The binder covers a surface of Protein PHLOEM PROTEIN 2-LIKE A9-like that is built mostly from strands and loops, with many tryptophans and tyrosines and a scattering of charged side chains. The binder itself is a three-helix miniprotein of 65 residues. All structures and effects on binding described here come from a computer model rather than from measurement.

Target sequence: MAASTNKPHWDANTNVPEQKIPTENGLFTIKYPPKKLNIIWGNDSRYWRLPAEPTGSPAELIQVSWLEVTGTFDGAKGKKYEIGFEVSLTPDAFGWNGCHVYVMAKVGKRGKYSWKRSSLENPKTGNFQIPLETLDIKVDDNPNNTDTKIYFGMYEVWSGKWKGGLKIYNAIIKEVPVTPPPATTSS

Starting binder sequence: MSIYEKMDKGLATIEFLKEKLKENYENQYKHIKKSGDDGETIERMLEGLEERYLAMVEDLEAMEN

Predicted structure:
């Protein structure tokens, strides 16, 4: 509704609730709706169409050349997470030929990014997750490391290609089991 | 070799990534300047673009450690 905003980007709304879904063995999957993410150009309806409601509908990419959608999550020491986004492509999606979207994540403000890419050239029907090859990130359990926040995002900021027709339903942070101890896994 | 192949194979240096980012930033800057929007809108968009460019440069430089 703010047609004359003094910022072109949508800043994550921390009041928008996340969905927390219990899985096996006390683990959880967290889903962030689009308005809980930072969306570059997200306040400009020429580039993005954001849902009116805080939850329940996707953010729609109309077109950009600088694709960047980010969030943060308070990771726990010793835990391992899969990072992804639930998306779909509209029938009139364009610009994805020869263009890959990267899902990237790091632990701590000074951490190194890990990433996986996904091609959107031949889109699946309906909703699917990116990255197509899972991106795992483990929070070190070193007691001297106090910065355990996970910075994550979806990026295509290098090609200069205009692209559109992407819908983003959620960011997904899935807690996954840590590798079993060596004594219990000897073949 | 494409930028995507270099990134996937670990062959893309931080310097290379910063160069491609700068190229995209400059192209977007020019596009916004020529968009036909009013001056206030252009100014806000250029400030927003620069903010994200500088933040990404900072993130890439942190990876050099």
């Amino acid at each position: 509704m703010a047609a004359s905003t003094n910022k072109p980007h949508w800043d994550a709304n921390t009041n928008v609730p996340e969905q927390k879904i219990p899985t096996e063995n006390g683990l959880f999957t967290i889903k962030y709706p689009p308005k809980k993410l930072n969306i570059i150009w997200g306040n400009d309806s020429r580039y993005w169409r954001l849902p009116a409601e805080p939850t329940g509908s996707p953010a729609e990419l109309i077109q950009v050349s600088w694709l960047e959608v980010t969030g943060t999550f308070d990771g726990a020491k010793g835990k391992k997470y899969e990072i992804g986004f639930e998306v779909s492509l509209t029938p009139d999606a364009f610009g994805w030929n020869g263009c890959h979207v990267y899902v990237m994540a790091k632990v701590g403000k000074r951490g190194k990014y890990s990433w996986k890419r996904s091609s959107l050239e031949n889109p699946k029907t309906g909703n699917f997750q990116i990255p197509l090859e899972t991106l795992d990130i483990k929070v070190d359990d070193n007691p001297n490391n106090t910065d355990t926040k996970i910075y994550f995002g979806m990026y295509e900021v290098w090609s200069g290609k205009w692209k559109g027709g992407l819908k983003i339903y959620n960011a997904i942070i899935k807690e996954v089991p840590v590798t079993p101890p060596p004594a219990t896994t000897s073949s | 070799m494409s930028i995507y192949e270099k990134m996937d194979k670990g062959l893309a240096t931080i310097e290379f990534l910063k160069e491609k980012l700068k190229e995209n930033y400059e192209n977007q800057y020019k596009h916004i300047k020529k968009s036909g929007d009013d001056g206030e809108t252009i100014e806000r968009m250029l400030e927003g673009l620069e903010e994200r460019y500088l933040a990404m440069v900072e993130d890439l430089e942190a990876m050099e450690n």

Each round edits the working design, the best binder so far. Edited residues always belong to the binder.

What happens with Leu17 to Arg and Ile32 to Val, in helix 2, where the leucine grazes target Trp158 and the isoleucine rests on target Trp41? By the model, the variant is less likely to bind. Arg17 reaches target Tyr113, but Val32 loses Trp41, and binder Ile3 leaves Trp158. Reduced cover of these tryptophans may be the cost, though neither edit can be singled out.

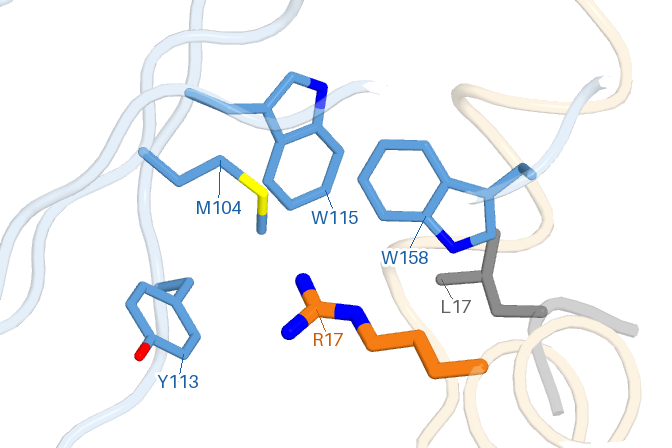
Leu17 to Arg, with the old side chain gray, the new one orange, and target Met104, Tyr113, Trp115 and Trp158 blue. In every panel, a dashed line is a polar contact in that particular model; a bond that most other predictions lack is treated as absent in the text.

How do Met7 to Leu, Arg44 to Gln, Gly48 to Asp and Asp59 to Glu fare together? In helix 1, Met7 touches target Tyr102, Trp115 and Trp158. In helix 3, Arg44 meets target Thr5 and Asn6, the Gly48 backbone hydrogen-bonds to target His9, and Asp59 pairs with target Lys106. The model finds binding less likely. Glu59 keeps the salt bridge, but the other edited positions largely lose their contacts, which probably explains the decline.

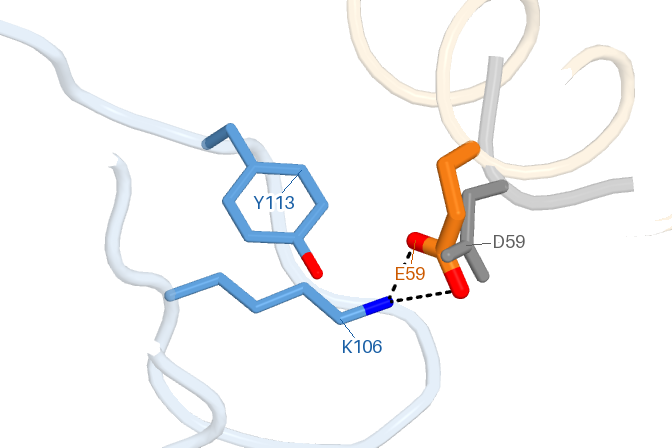
Asp59 to Glu beside target Lys106 and Tyr113.

What follows from Tyr25 to Asn and Arg44 to His, given that the tyrosine, in helix 2, only brushes target Trp66 and the arginine hydrogen-bonds to the backbone of target Thr5? Binding becomes far less likely in the model. The binder cannot be placed reliably, so there are no new contacts to explain why.

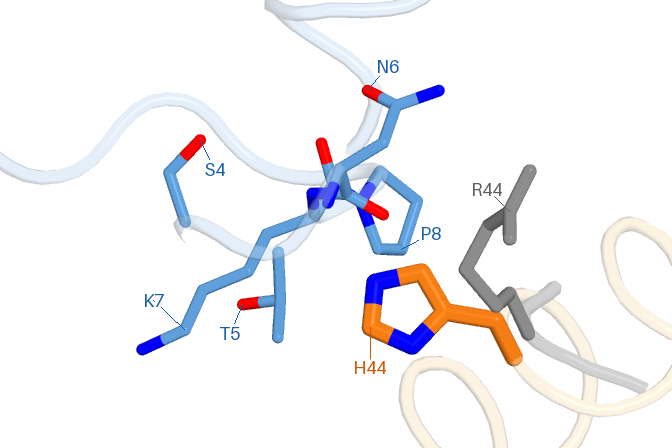
Arg44 to His near target Thr5, Asn6, Lys7 and Pro8.

What comes of Tyr4 to Val, Asn24 to Tyr, Thr41 to Glu and Met45 to Asn? Tyr4, in helix 1, lies against target Cys99, His100 and Tyr102, and Asn24, in helix 2, hydrogen-bonds to the backbone of target Val157. In helix 3, Thr41 has no lasting contact, while Met45 covers target Trp41 and Tyr47. This design is predicted to be far less likely to bind. No trustworthy pose emerges, perhaps because contacts on all three helices are disturbed at once.

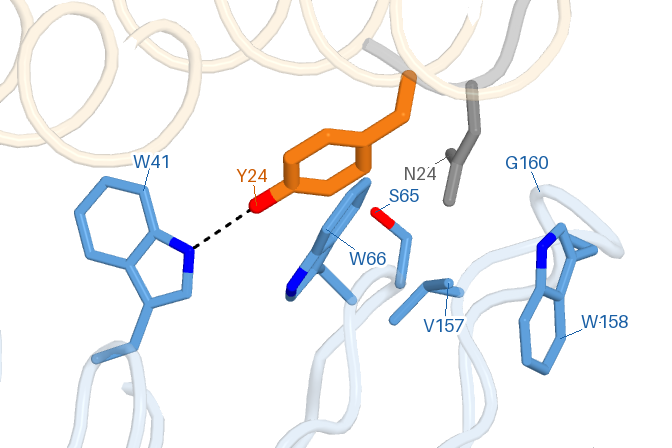
Asn24 to Tyr among target Ser65, Trp66, Val157 and Gly160.

Does Tyr25 to Ile matter, when the tyrosine hardly meets target Trp66? It leaves the binder less likely to bind, by the model. Ile25 does settle against Trp66, but binder Gln28 loses its hydrogen bond to target Ser65, and binder Met45 leaves target Tyr47. The closer local fit may come at the expense of the wider interface.

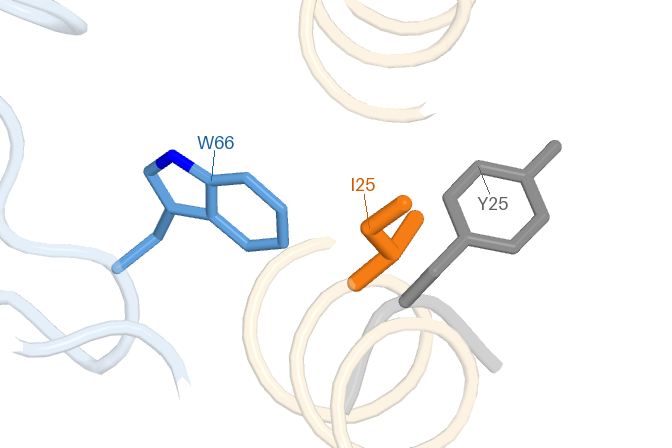
Tyr25 to Ile next to target Trp66.

What about Ser2 to Asp, in the loop before helix 1, where serine makes no steady contact with the target? The model rates this variant more likely to bind, and it becomes the working design. Asp2 has no steady partner either, so contacts do not explain the gain. A negative charge near the start of a helix often stabilizes it, and may do so here.

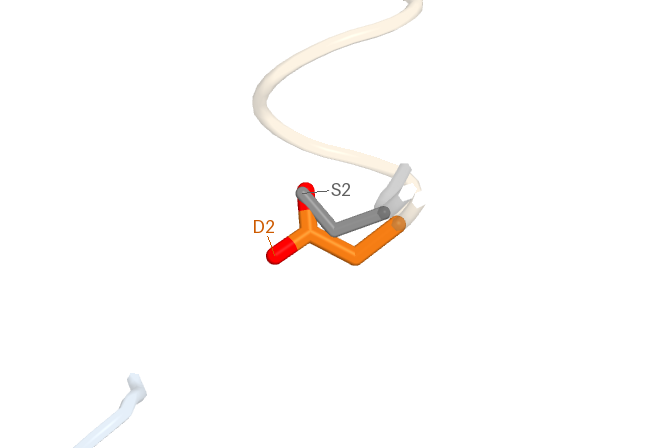
Ser2 to Asp, with no target residue close enough to draw.

Where do Tyr25 to Ile, Asp37 to Trp, Gly48 to Arg and Met56 to Trp lead? Tyr25 skims target Trp66, the loop residue Asp37 pairs with target Arg46, Gly48 bonds to target His9, and Met56, in helix 3, lies on target Tyr155 and Trp158. The result is far less likely to bind, according to the model. Each new side chain finds contacts, including a salt bridge from Arg48 to target Asp11. However, the Arg46 pairing disappears, binder Leu49 leaves target Trp41, and binder Arg52 leaves target Ile40 and Trp66. The added bulk may displace helix 3.

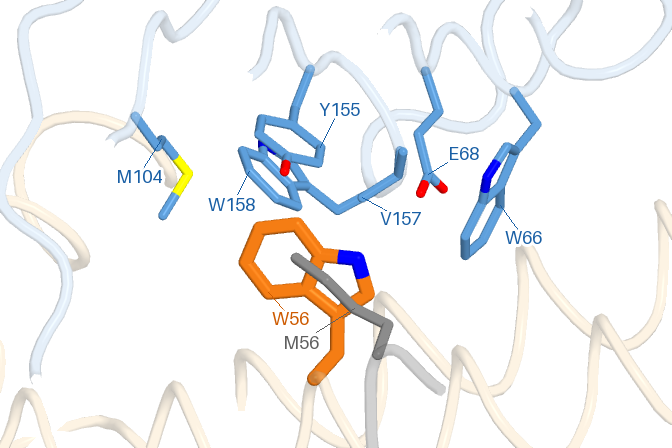
Met56 to Trp among target Trp66, Met104, Tyr155 and Trp158.

What does Met7 to Leu do alone, replacing a side chain that touches target Tyr102, Trp115 and Trp158? Binding is less likely, by the model. Leu7 retains only Tyr102, suggesting that this shorter, branched side chain lacks the reach for the tryptophans.

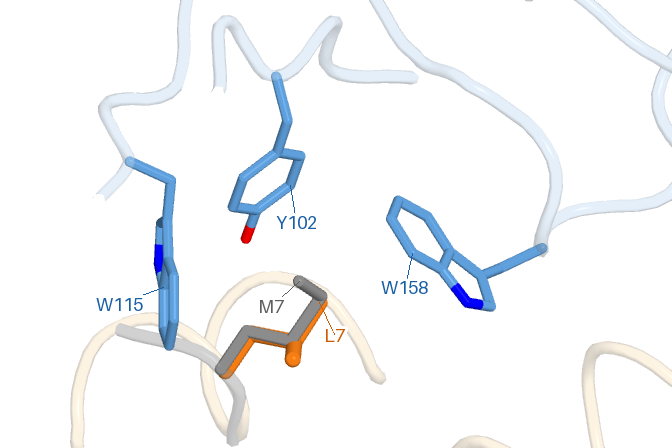
Met7 to Leu facing target Tyr102, Trp115 and Trp158.

How does the design respond to Asp8 to Glu and Arg44 to Glu? Asp8, in helix 1, hydrogen-bonds to target Tyr102 and pairs with target Arg117, while Arg44 leans on target Asn6. The model judges it far less likely to bind. Glu8 keeps the salt bridge without the hydrogen bond, and Glu44 only grazes target Lys7 and Pro8. Either the longer acid or the charge reversal could be responsible.

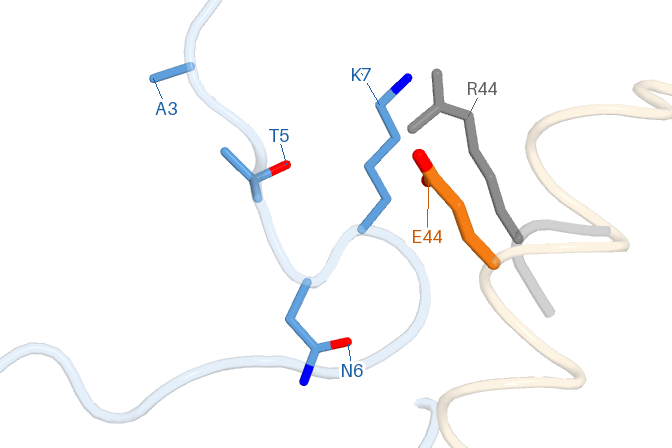
Arg44 to Glu near target Ala3, Thr5, Asn6 and Lys7.

What is the effect of Ile3 to Leu, in helix 1, where isoleucine sits against target Trp158? The edit makes predicted binding less likely. Leu3 touches the same tryptophan, so the contacts offer no explanation.

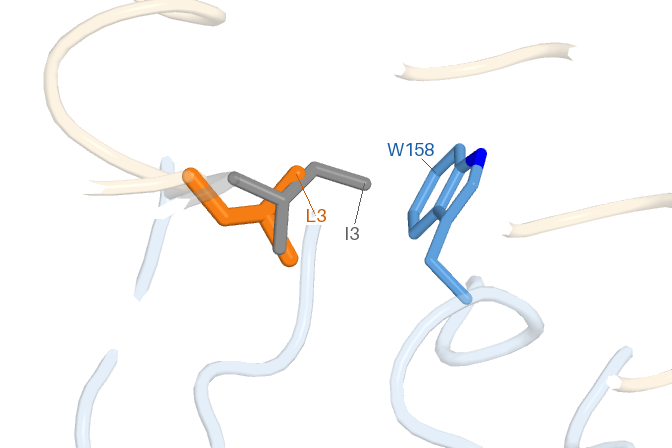
Ile3 to Leu beside target Trp158.

What do Tyr4 to Met and Gln28 to Tyr bring? Tyr4 contacts target Cys99, His100, Tyr102, Arg117 and Glu156, while Gln28, in helix 2, bonds to target Ser65 and touches target Trp162. By the model, the variant is about as likely to bind, and the working design stays. Tyr28 hydrogen-bonds to target Trp41 and nestles among that residue, Ser65, Trp66 and Trp162. Met4 keeps Tyr102 and adds target Trp158 but gives up the rest, so gains and losses may cancel.

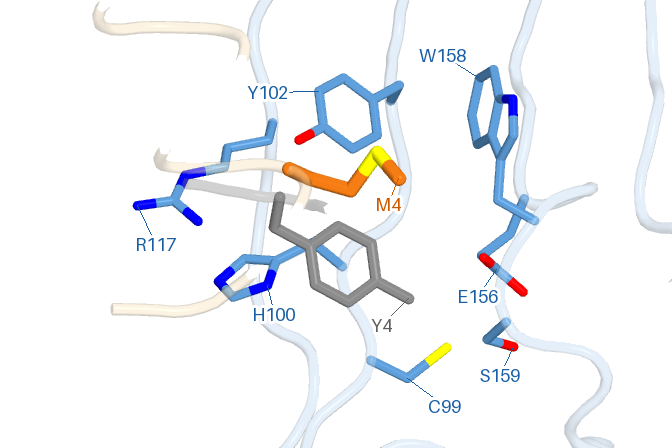
Tyr4 to Met with target His100, Tyr102, Arg117, Glu156 and Trp158.

What if Tyr4 to Met and Gln28 to Tyr come with Ile3 to Val and Gly48 to Ala? Tyr4 and Gln28 start with the contacts just described, Ile3 touches target Trp158, and Gly48 bonds to target His9. This combination is more likely to bind in the model, and all four edits carry forward. Tyr28 fills the same aromatic niche, Val3 meets target Lys116, and Met4 meets target Trp115. Ala48 keeps the backbone bond and adds packing against target Pro8 and His9. Since the edits at 4 and 28 were neutral as a pair, the gain probably needs Val3, Ala48 or both.

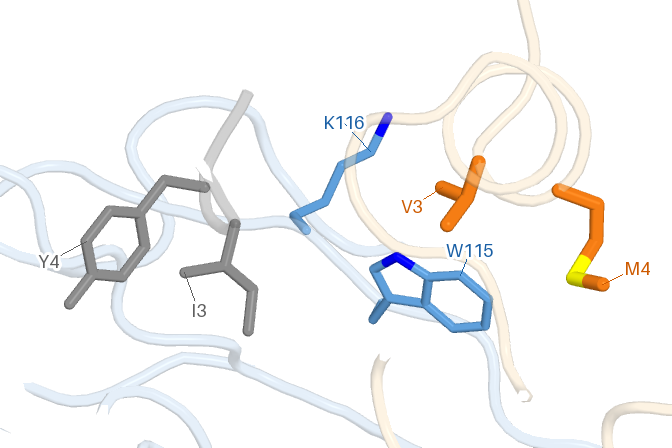
Tyr4 to Met and Ile3 to Val near target Trp115 and Lys116, with the old binder laid onto the new pose.

How do Met7 to Phe and Leu21 to Ala turn out, with the methionine now on target Trp115 and the leucine, in helix 2, on target Trp66 and Val157? The model considers binding more likely, and both join the working design. Phe7 keeps Trp115 and Ala21 keeps Trp66, which binder Asn24 and Met56 now also touch. The small alanine may let its neighbors approach, and the phenyl ring may suit the tryptophan, but their effects are not separated.

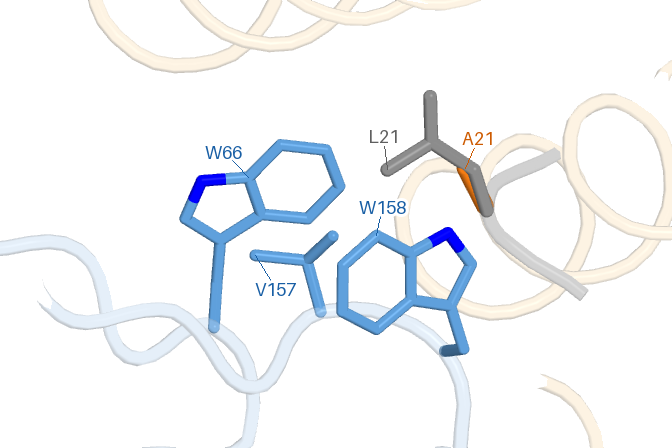
Leu21 to Ala beside target Trp66, Val157 and Trp158.

What results from Arg52 to Trp, in helix 3, where arginine lies along target His9, Ile40 and Trp66 and forms a salt bridge with target Glu68? The design is less likely to bind, by the model. Trp52 hydrogen-bonds to His9 and reaches target Asn38, but loses the salt bridge and Trp66. This site seems to favor a long side chain with a positive tip.

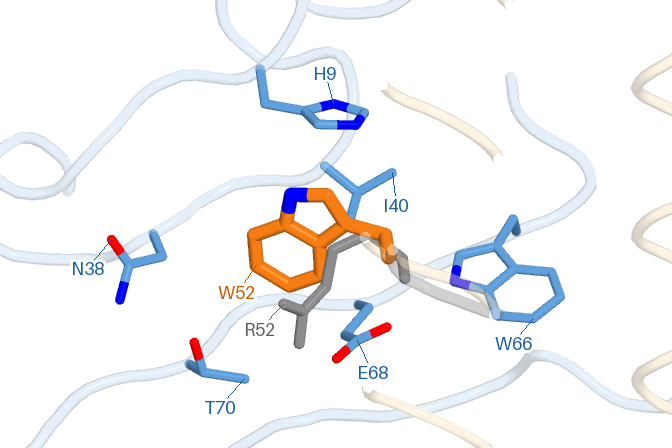
Arg52 to Trp among target His9, Asn38, Ile40, Trp66 and Glu68.

What happens with His31 to Phe, Ala48 to Tyr, Glu51 to Met and Leu60 to Val? His31, in helix 2, hydrogen-bonds to target Tyr47. In helix 3, Ala48 fits against target Pro8 and His9, Glu51 grazes that histidine, and Leu60 brushes target Trp158. Predicted binding is far less likely. Phe31 and Tyr48 still touch their partners but lose their hydrogen bonds, and binder Asp59 ends up near the like-charged target Glu68. These changes may all contribute, while Met51 and Val60 offer little contact.

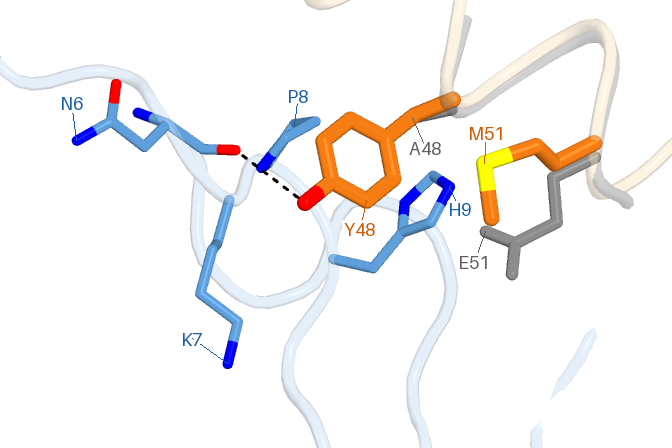
Ala48 to Tyr and Glu51 to Met near target Asn6, Lys7, Pro8 and His9.

How do Met4 to Ile, Ala21 to Thr, Arg52 to Trp and Tyr53 to Ile fare? Met4 now touches target Tyr102, Trp115 and Trp158. The others, including Tyr53 in helix 3, all touch target Trp66, and Arg52 also pairs with target Glu68. The model finds this variant far less likely to bind. Its placement is too uncertain to read contacts from, though Trp52, unfavorable alone, plausibly plays a part.

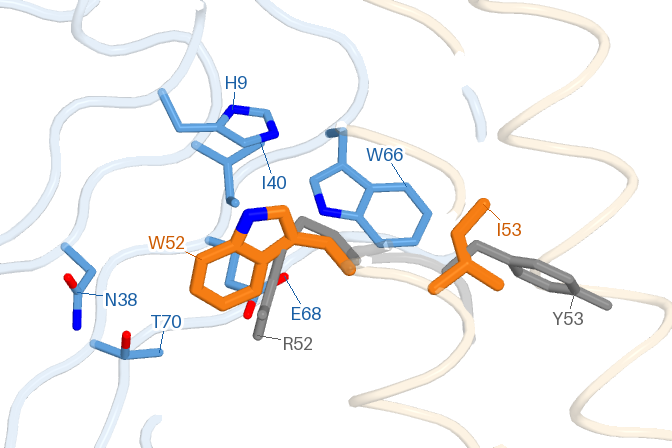
Arg52 to Trp and Tyr53 to Ile with target His9, Ile40, Trp66 and Glu68.

What follows from Ala21 to Trp, Tyr28 to Leu, Tyr53 to Ile and Met56 to Trp, when all the old residues touch target Trp66 and Tyr28 also bonds to target Trp41? By the model, binding is far less likely. The new tryptophans make broad contacts, but Leu28 keeps only its packing against Trp41, binder Phe7 leaves target Trp115, and binder Lys20 leaves target Trp158. Crowding around Trp66 and the loss of the Tyr28 ring are plausible causes.

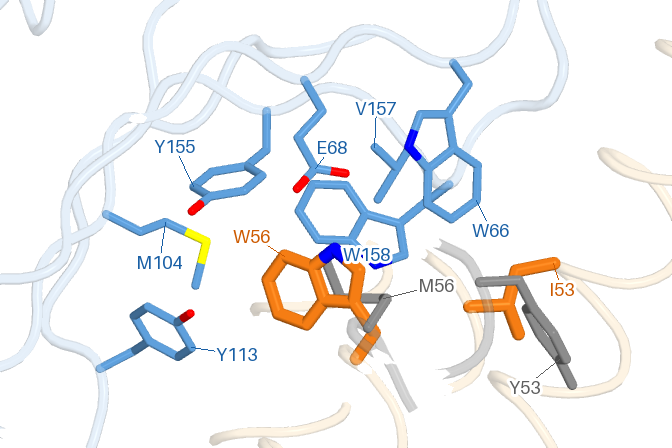
Met56 to Trp and Tyr53 to Ile among target Trp66, Met104, Tyr113, Tyr155 and Trp158.

The best design overall carries Ser2 to Asp, Ile3 to Val, Tyr4 to Met, Met7 to Phe, Leu21 to Ala, Gln28 to Tyr and Gly48 to Ala. The model is confident of its interface and rates it far more likely to bind than the starting design.

Final binder sequence: MDVMEKFDKGLATIEFLKEKAKENYENYYKHIKKSGDDGETIERMLEALEERYLAMVEDLEAMEN

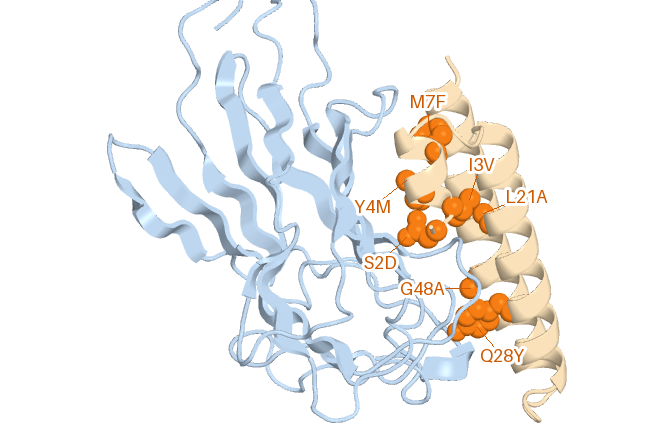
The whole final complex, with the target pale blue, the binder pale orange, and side chains that differ from the start as orange spheres.

The predictions favor a binder that covers the target's aromatic rings closely without crowding them. At the binder's amino end, that means Asp2, which in the final complex hydrogen-bonds to target His100 and Tyr102, and nonpolar Val3, Met4 and Phe7 over target Trp115 and Trp158. In helix 2, the favored set is a small Ala21, hydrogen-bonding Asn24 and His31, and an aromatic Tyr28 among target Trp41, Trp66 and Trp162. Helix 3 supplies flexible, nonpolar Met45 and Met56, and a small Ala48 against target Pro8 and His9. Charges are matched, with binder Asp8, Asp37, Arg52 and Asp59 facing target Arg117, Arg46, Glu68 and Lys106, respectively.

Single edits argue against leucine at binder positions 3 and 7, isoleucine at 25 and tryptophan at 52. With less certainty, because the edits come in groups, the predictions also disfavor replacing binder Arg44, putting a bulky or charged residue at 48, or placing tryptophan at 56. In general, they favor added contact that leaves the packing around the target's tryptophans intact.